User: The target is a VOC domain-containing protein from Cyanophyceae.

Target sequence: MGFRYHAAFVALATPELERLVIFYRSFLGQPPVTFIPQQYAEFHLLQLRLALFNPKTEHRTEFVAPAGAALSICLEVEQLETAIAHLTSTYILLQEQGLWHDTVPLGELLTPSHGREIYAYDPDGNRLILYEAASTNRAEPTHD

Starting nanobody, numbered sequentially along the chain: EVQLVESGGGLVQAGGSLRLSCVASGIDISGINLAWYRQPPGNERDWVATIFRTGPIYADSVKGRFTVSRDNAKNTLYLQMNSLEPEDTATYYCWDFKNPIWGQGTLVTVSS

The two are predicted to dock like this:
Amino acid sequence: MGFRYHAAFVALATPELERLVIFYRSFLGQPPVTFIPQQYAEFHLLQLRLALFNPKTEHRTEFVAPAGAALSICLEVEQLETAIAHLTSTYILLQEQGLWHDTVPLGELLTPSHGREIYAYDPDGNRLILYEAASTNRAEPTHD
Amino acid sequence: EVQLVESGGGLVQAGGSLRLSCVASGIDISGINLAWYRQPPGNERDWVATIFRTGPIYADSVKGRFTVSRDNAKNTLYLQMNSLEPEDTATYYCWDFKNPIWGQGTLVTVSS
Repeated sequence: MGFRYHAAFVALATPELERLVIFYRSFLGQPPVTFIPQQYAEFHLLQLRLALFNPKTEHRTEFVAPAGAALSICLEVEQLETAIAHLTSTYILLQEQGLWHDTVPLGELLTPSHGREIYAYDPDGNRLILYEAASTNRAEPTHD
Repeated sequence: EVQLVESGGGLVQAGGSLRLSCVASGIDISGINLAWYRQPPGNERDWVATIFRTGPIYADSVKGRFTVSRDNAKNTLYLQMNSLEPEDTATYYCWDFKNPIWGQGTLVTVSS
């Protein structure tokens, strides 16, 4: 029905790899499973492989993403308060290291009937949606 | 220039109450997200609560005991702390997401 492939993962281009690695290591509370300084890092978020790479200088214009792009990394979290606290503590860490000087990129708390969510962004402007489902809408299996 | 000045700290007995104030200047707090953090002696800063335009959220350790509010006319954020425990001993800071700066904080000491 379609073409064949052997793997799929998300790859984020960044000219400041070390800053982005510090962000995800701190925010997710886990080291990268692969890290090649100044070149590449990879995190495993359950079933999702998230790769970070530093493009060669001559290819950088291929990877300039506009703010507000349609693609997002969504994390369905057990407690939204804890995820927000980790995000903000991560930006405090970046600020203390001289790696962040702007507004913390965190939106408003939204409370639709199916759960709670907030839009956030990593230091390169990639959107992270932090979502907590109402107990009846959780993605995890029920207790059966 | 944006400044946040915390006050209202002091020595209080366990089970007591205290209200902290954070007076902002150089910004209008009515439309921004603000947070309370605390730093226990010899430890890292811990998140306490955040107030969004739509309402506050709290760390589990303070939920039900602490209440955040704002007075837009006075450009002031409050933290009402009830049922204080010795583990609440810390320097308390308010923090602005839009202009992420720290003030000097206000010390709360809860004696057993």

Reply: All structures and binding effects here are inferred by computation, not observed in experiments.

User: How does the binder's T54E, F97L mutant compare with the starting design in affinity?

Reply: It is predicted to fall far short. In CDR2, T54 hydrogen-bonds to the backbone of target L109. In CDR3, F97 rests against target T88, V104 and L106 and pairs backbone to backbone with V104. The mutant gives up both the hydroxyl and the ring and has no reliable pose, so either loss could be responsible.

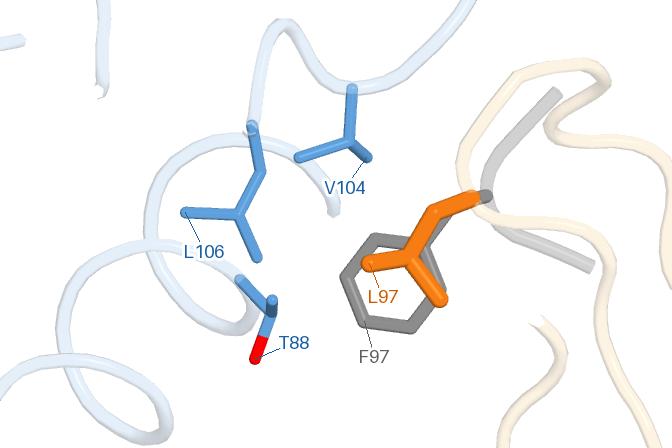
F97L beside target T88, V104 and L106, with the old side chain gray, the new one orange and target residues blue. Throughout, dashed lines are the polar contacts of just the one model drawn; the text follows the consensus of the predictions, so the two can differ.

User: If F97Y and K98L were made, would binding suffer?

Reply: Yes, predicted binding suffers badly. Tyrosine keeps the ring at 97 and adds a hydroxyl, while leucine removes the charge of neighboring K98, whose backbone hydrogen-bonds to target T103. No dependable pose emerges, and the two effects cannot be separated.

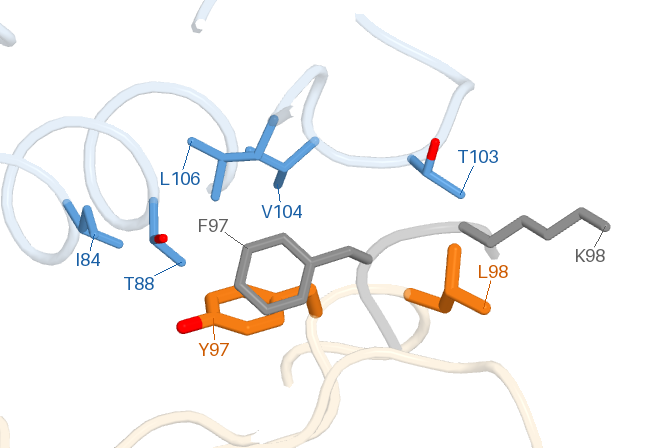
F97Y and K98L with target I84, T88, T103, V104 and L106.

User: Is the binder improved by K98E alone?

Reply: It appears not; modelled binding is much worse, with no settled pose. Glutamate could make the same backbone bond to target T103, so that contact does not explain it. A negative charge may be unwelcome near target D102.

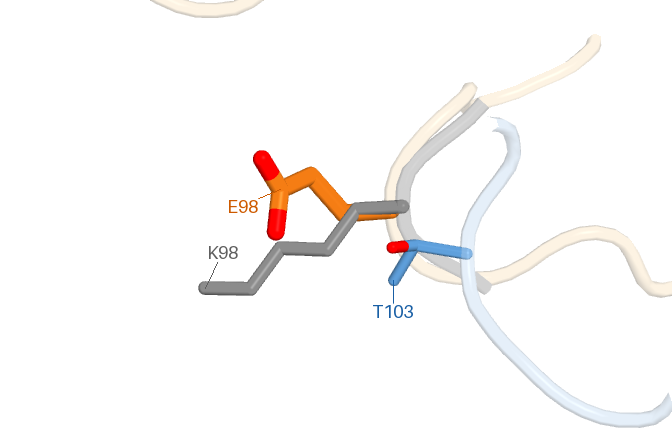
K98E beside target T103.

User: Is T54I an upgrade or a downgrade?

Reply: A steep predicted downgrade. Isoleucine is branched like threonine but has no hydroxyl to offer the backbone of target L109. Losing that bond plausibly explains why the binder finds no convincing placement.

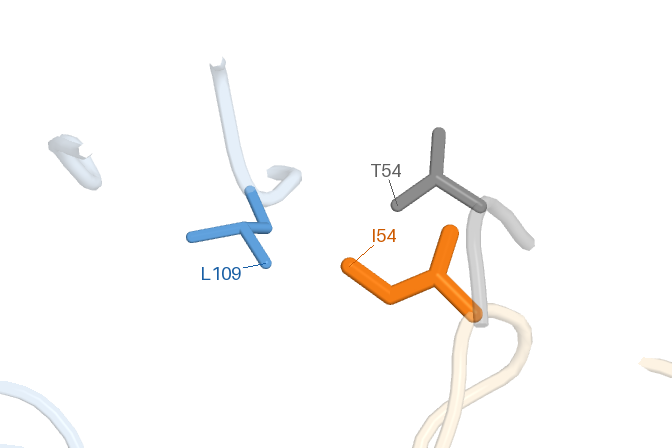
T54I beside target L109.

User: If the binder carried T54R and P100L, would binding get stronger?

Reply: No, it is expected to weaken sharply. Arginine puts a long, charged chain where a short hydroxyl meets target L109. Leucine replaces a rigid CDR3 proline that lies against target Q95 and D102. The pose becomes uncertain, and either substitution could be the cause.

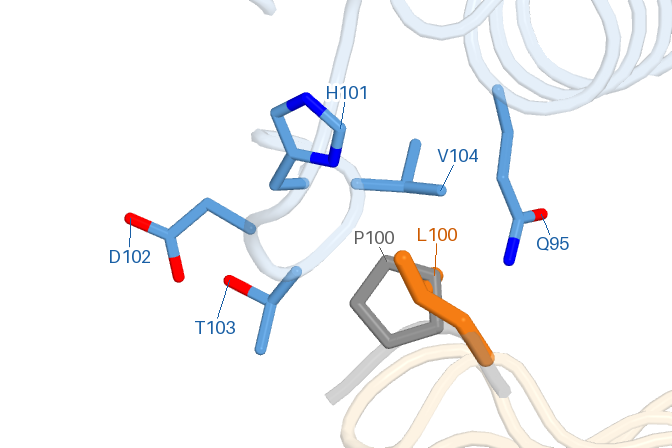
P100L with target Q95, H101, D102, T103 and V104.

User: Describe the change in affinity from I57N with K98L.

Reply: Predicted affinity falls steeply, and no trustworthy pose remains. I57 in CDR2 leans on E81 and I84 of the target helix, where polar asparagine would offer less greasy surface. The lysine at 98 is lost too, so the drop cannot be assigned to I57N.

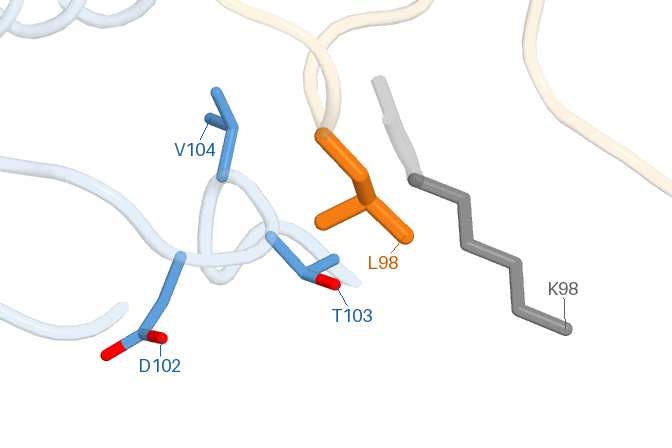
K98L, laid onto the earlier design's pose, with target D102, T103 and V104.

User: How does T54L compare with the current lead, still the starting design?

Reply: Its predicted binding is far weaker, without a clear pose. Like isoleucine, leucine cannot hydrogen-bond to target L109 through its side chain. All four replacements at 54 are larger and lack threonine's hydroxyl, suggesting that a small hydrogen-bonding residue suits this spot.

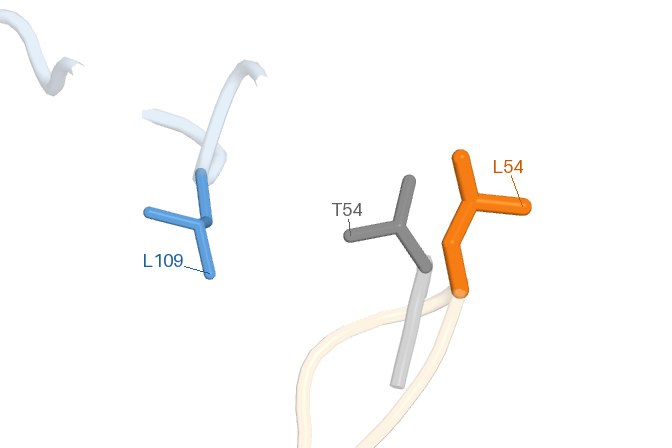
T54L, laid onto the earlier design's pose, beside target L109.

User: Would binding suffer with Y58L?

Reply: Yes, it is predicted to suffer. Y58 in CDR2 only grazes target E81, yet the leucine mutant has no reliable pose. So faint a contact does not account for that; the ring may help support the binder's own loop.

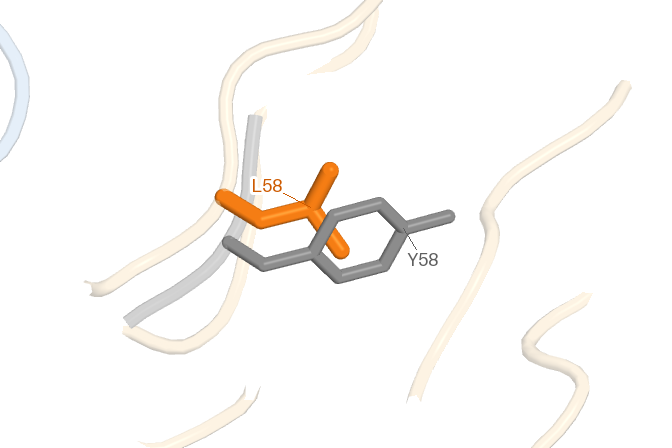
Y58L, with no target residue close enough to be drawn.

User: Does P56A improve the binder?

Reply: It appears so, by a large predicted margin, and this mutant becomes the current lead. Neither proline nor alanine at this CDR2 position keeps steady contact with the target. Elsewhere, binder N33 gains a hydrogen bond to the backbone of target L106, while binder R53 loses its backbone bond to target E108. Removing proline's constraint may let the loops settle more favorably, though the contacts alone do not explain so large a gain.

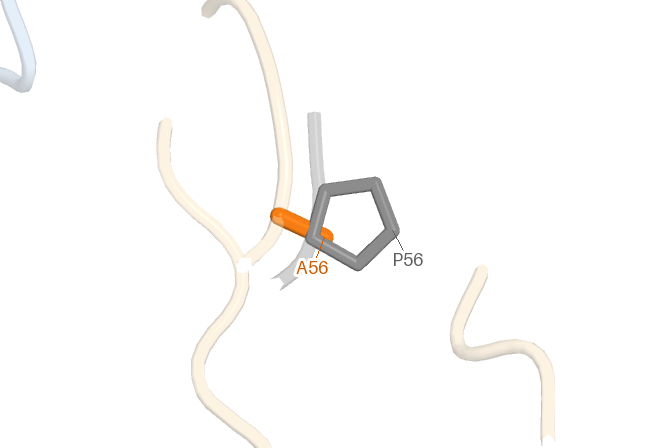
P56A, with no target residue close enough to be drawn.

User: On that background, is N33Y an upgrade or a downgrade?

Reply: A major downgrade in the predictions. N33 in CDR1 hydrogen-bonds to the backbone of target L106 and G107. Tyrosine is probably too bulky to stand in for that compact amide against the target loop, and the mutant has no dependable pose.

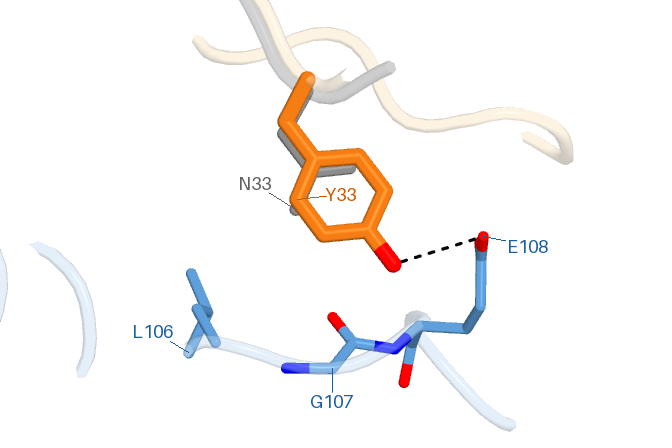
N33Y with target L106, G107 and E108.

User: Would I57L with W95Y make binding stronger?

Reply: No, computed binding stays about the same, so neither substitution is kept. L57 still touches target E81 but trades I84 for L109. In CDR3, W95 covers target T88, I92 and V104; tyrosine retains only I92 and adds a hydrogen bond to target Q95. Framework Y37 of the binder also gains a hydrogen bond to target T88. The new bonds may offset the lost packing.

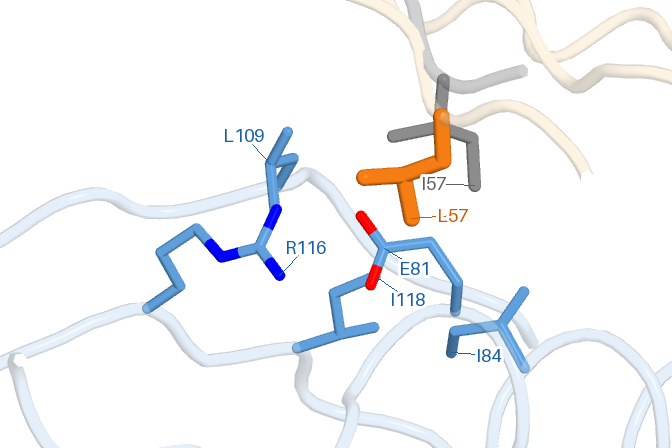
I57L with target E81, I84, L109, R116 and I118.

User: Describe what I32H with F97Y does to affinity.

Reply: Predicted affinity rises, and both substitutions join P56A in the current lead. Y97 preserves phenylalanine's packing and its backbone pairing with target V104, and adds a hydrogen bond to target T88. Position 32 in CDR1 has no steady target contact before or after. Binder Y37 now packs against target T88 and binder K98 against target T103, while binder R53 swaps a salt bridge with target E108 for a backbone bond.

The added hydroxyl is a plausible reason, but H32 may contribute indirectly. The earlier drop with F97Y may therefore reflect K98L, or the different background.

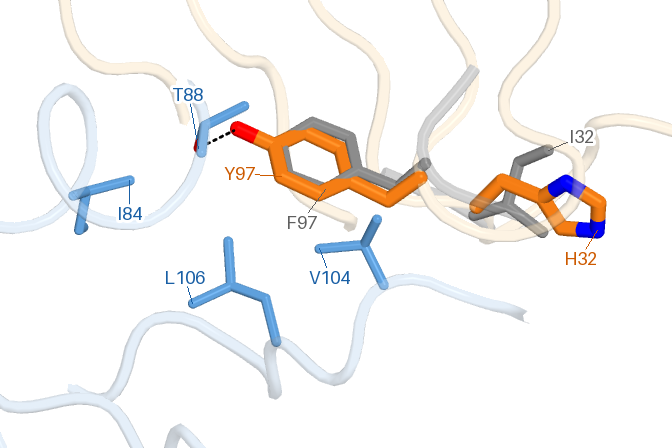
F97Y and I32H with target I84, T88, V104 and L106.

User: How does the R53F, I57Y mutant compare with the current lead?

Reply: It falls far short in the predictions, with no convincing pose. Phenylalanine at 53 in CDR2 removes a positive charge beside target E108, although the bond there uses the binder's backbone. Tyrosine at 57 may crowd target E81 and I84. Either could be to blame.

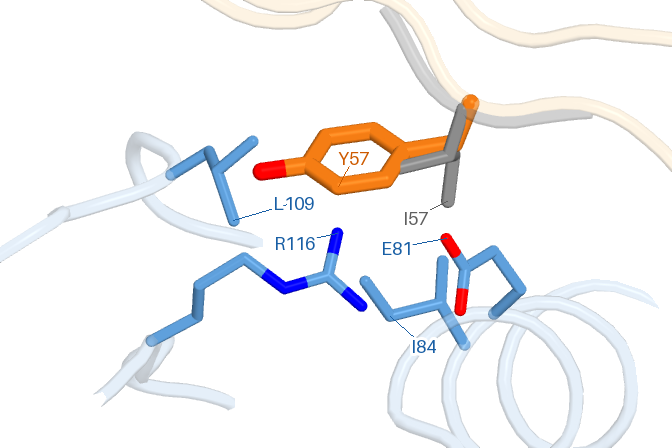
I57Y, laid onto the earlier design's pose, with target E81, I84, L109 and R116.

User: If Y97Q were made, would binding suffer?

Reply: Yes, predicted binding suffers greatly. Glutamine keeps the backbone pairing, still touches target V104 and L106, and even adds hydrogen bonds to their backbones. However, it loses both the packing and the hydrogen bond with target T88. Binder Y37, F52 and P100 also lose contact with target T88, L106 and V104, respectively. The ring seems to bridge the target's helix and loop in a way that extra polar bonds cannot replace.

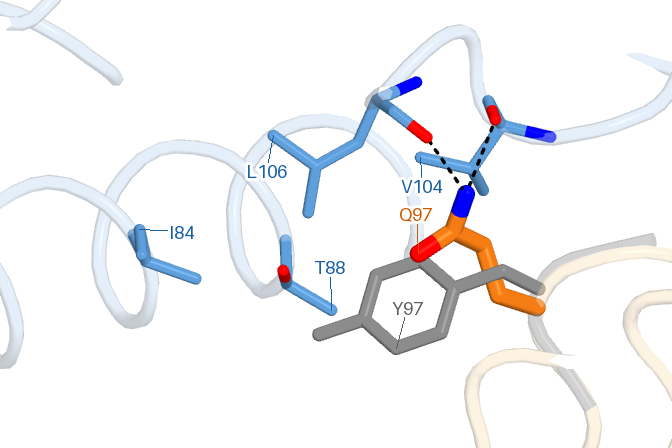
Y97Q with target I84, T88, V104 and L106.

User: Is the binder improved by N33R with P100R?

Reply: It appears not; modelled binding worsens greatly, leaving no settled pose. One arginine replaces the small amide bonded to target L106 and G107, and the other replaces the proline now resting on target Q95 and V104. Bulk at 33 would fit the N33Y result, but the proline's loss may matter too.

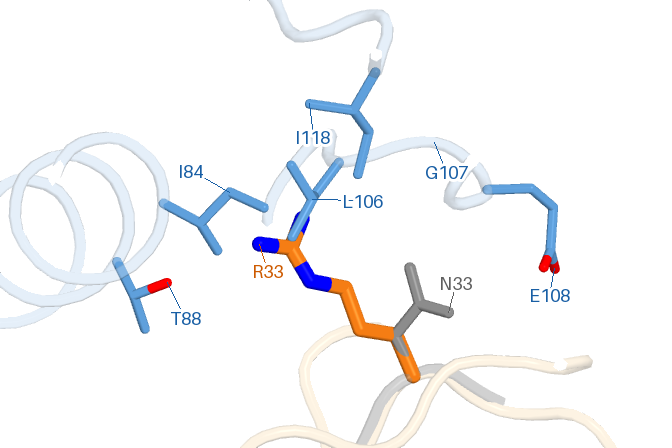
N33R, laid onto the earlier design's pose, with target I84, T88, L106, G107, E108 and I118.

User: Which design is best overall, and what does this target want?

Reply: The best carries I32H, P56A and F97Y. It is predicted to bind far better than the start, with moderate confidence in its interface.

Final sequence: EVQLVESGGGLVQAGGSLRLSCVASGIDISGHNLAWYRQPPGNERDWVATIFRTGAIYADSVKGRFTVSRDNAKNTLYLQMNSLEPEDTATYYCWDYKNPIWGQGTLVTVSS

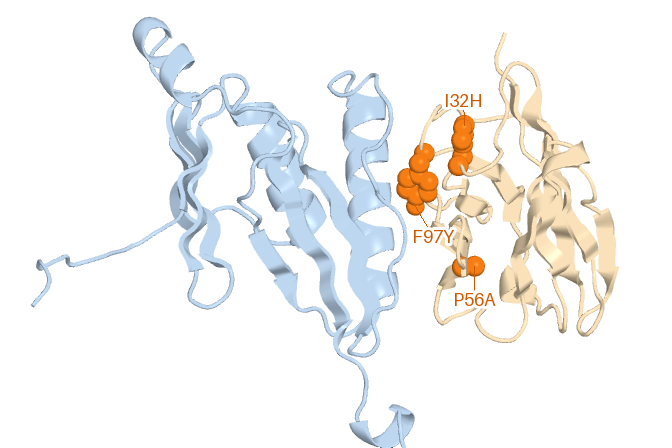
The whole final complex, with the target pale blue, the binder pale orange and the side chains that differ from the start as orange spheres.

The predictions favor a binder that covers the target helix with hydrophobic side chains while hydrogen-bonding to the backbone of the nearby loop. Binder Y37, W47, I57, W95 and W102 cover the helix from E81 to I92, and F52 lies against target L106, E108, L109 and I118. Between helix and loop, binder position 97 favors an aromatic ring, with tyrosine also able to bond to target T88. Along the loop, small polar N33 and T54 reach the backbone at target L106, G107 and L109.

Away from direct contact, alanine is favored over proline at binder position 56, and tyrosine over leucine at 58. L57 and Y95 are tolerated together, while the evidence for keeping R53 and P100 comes only from double mutants. The predictions argue against bulky replacements at binder positions 33 and 54, losing the ring at 97, and an acidic residue in place of K98.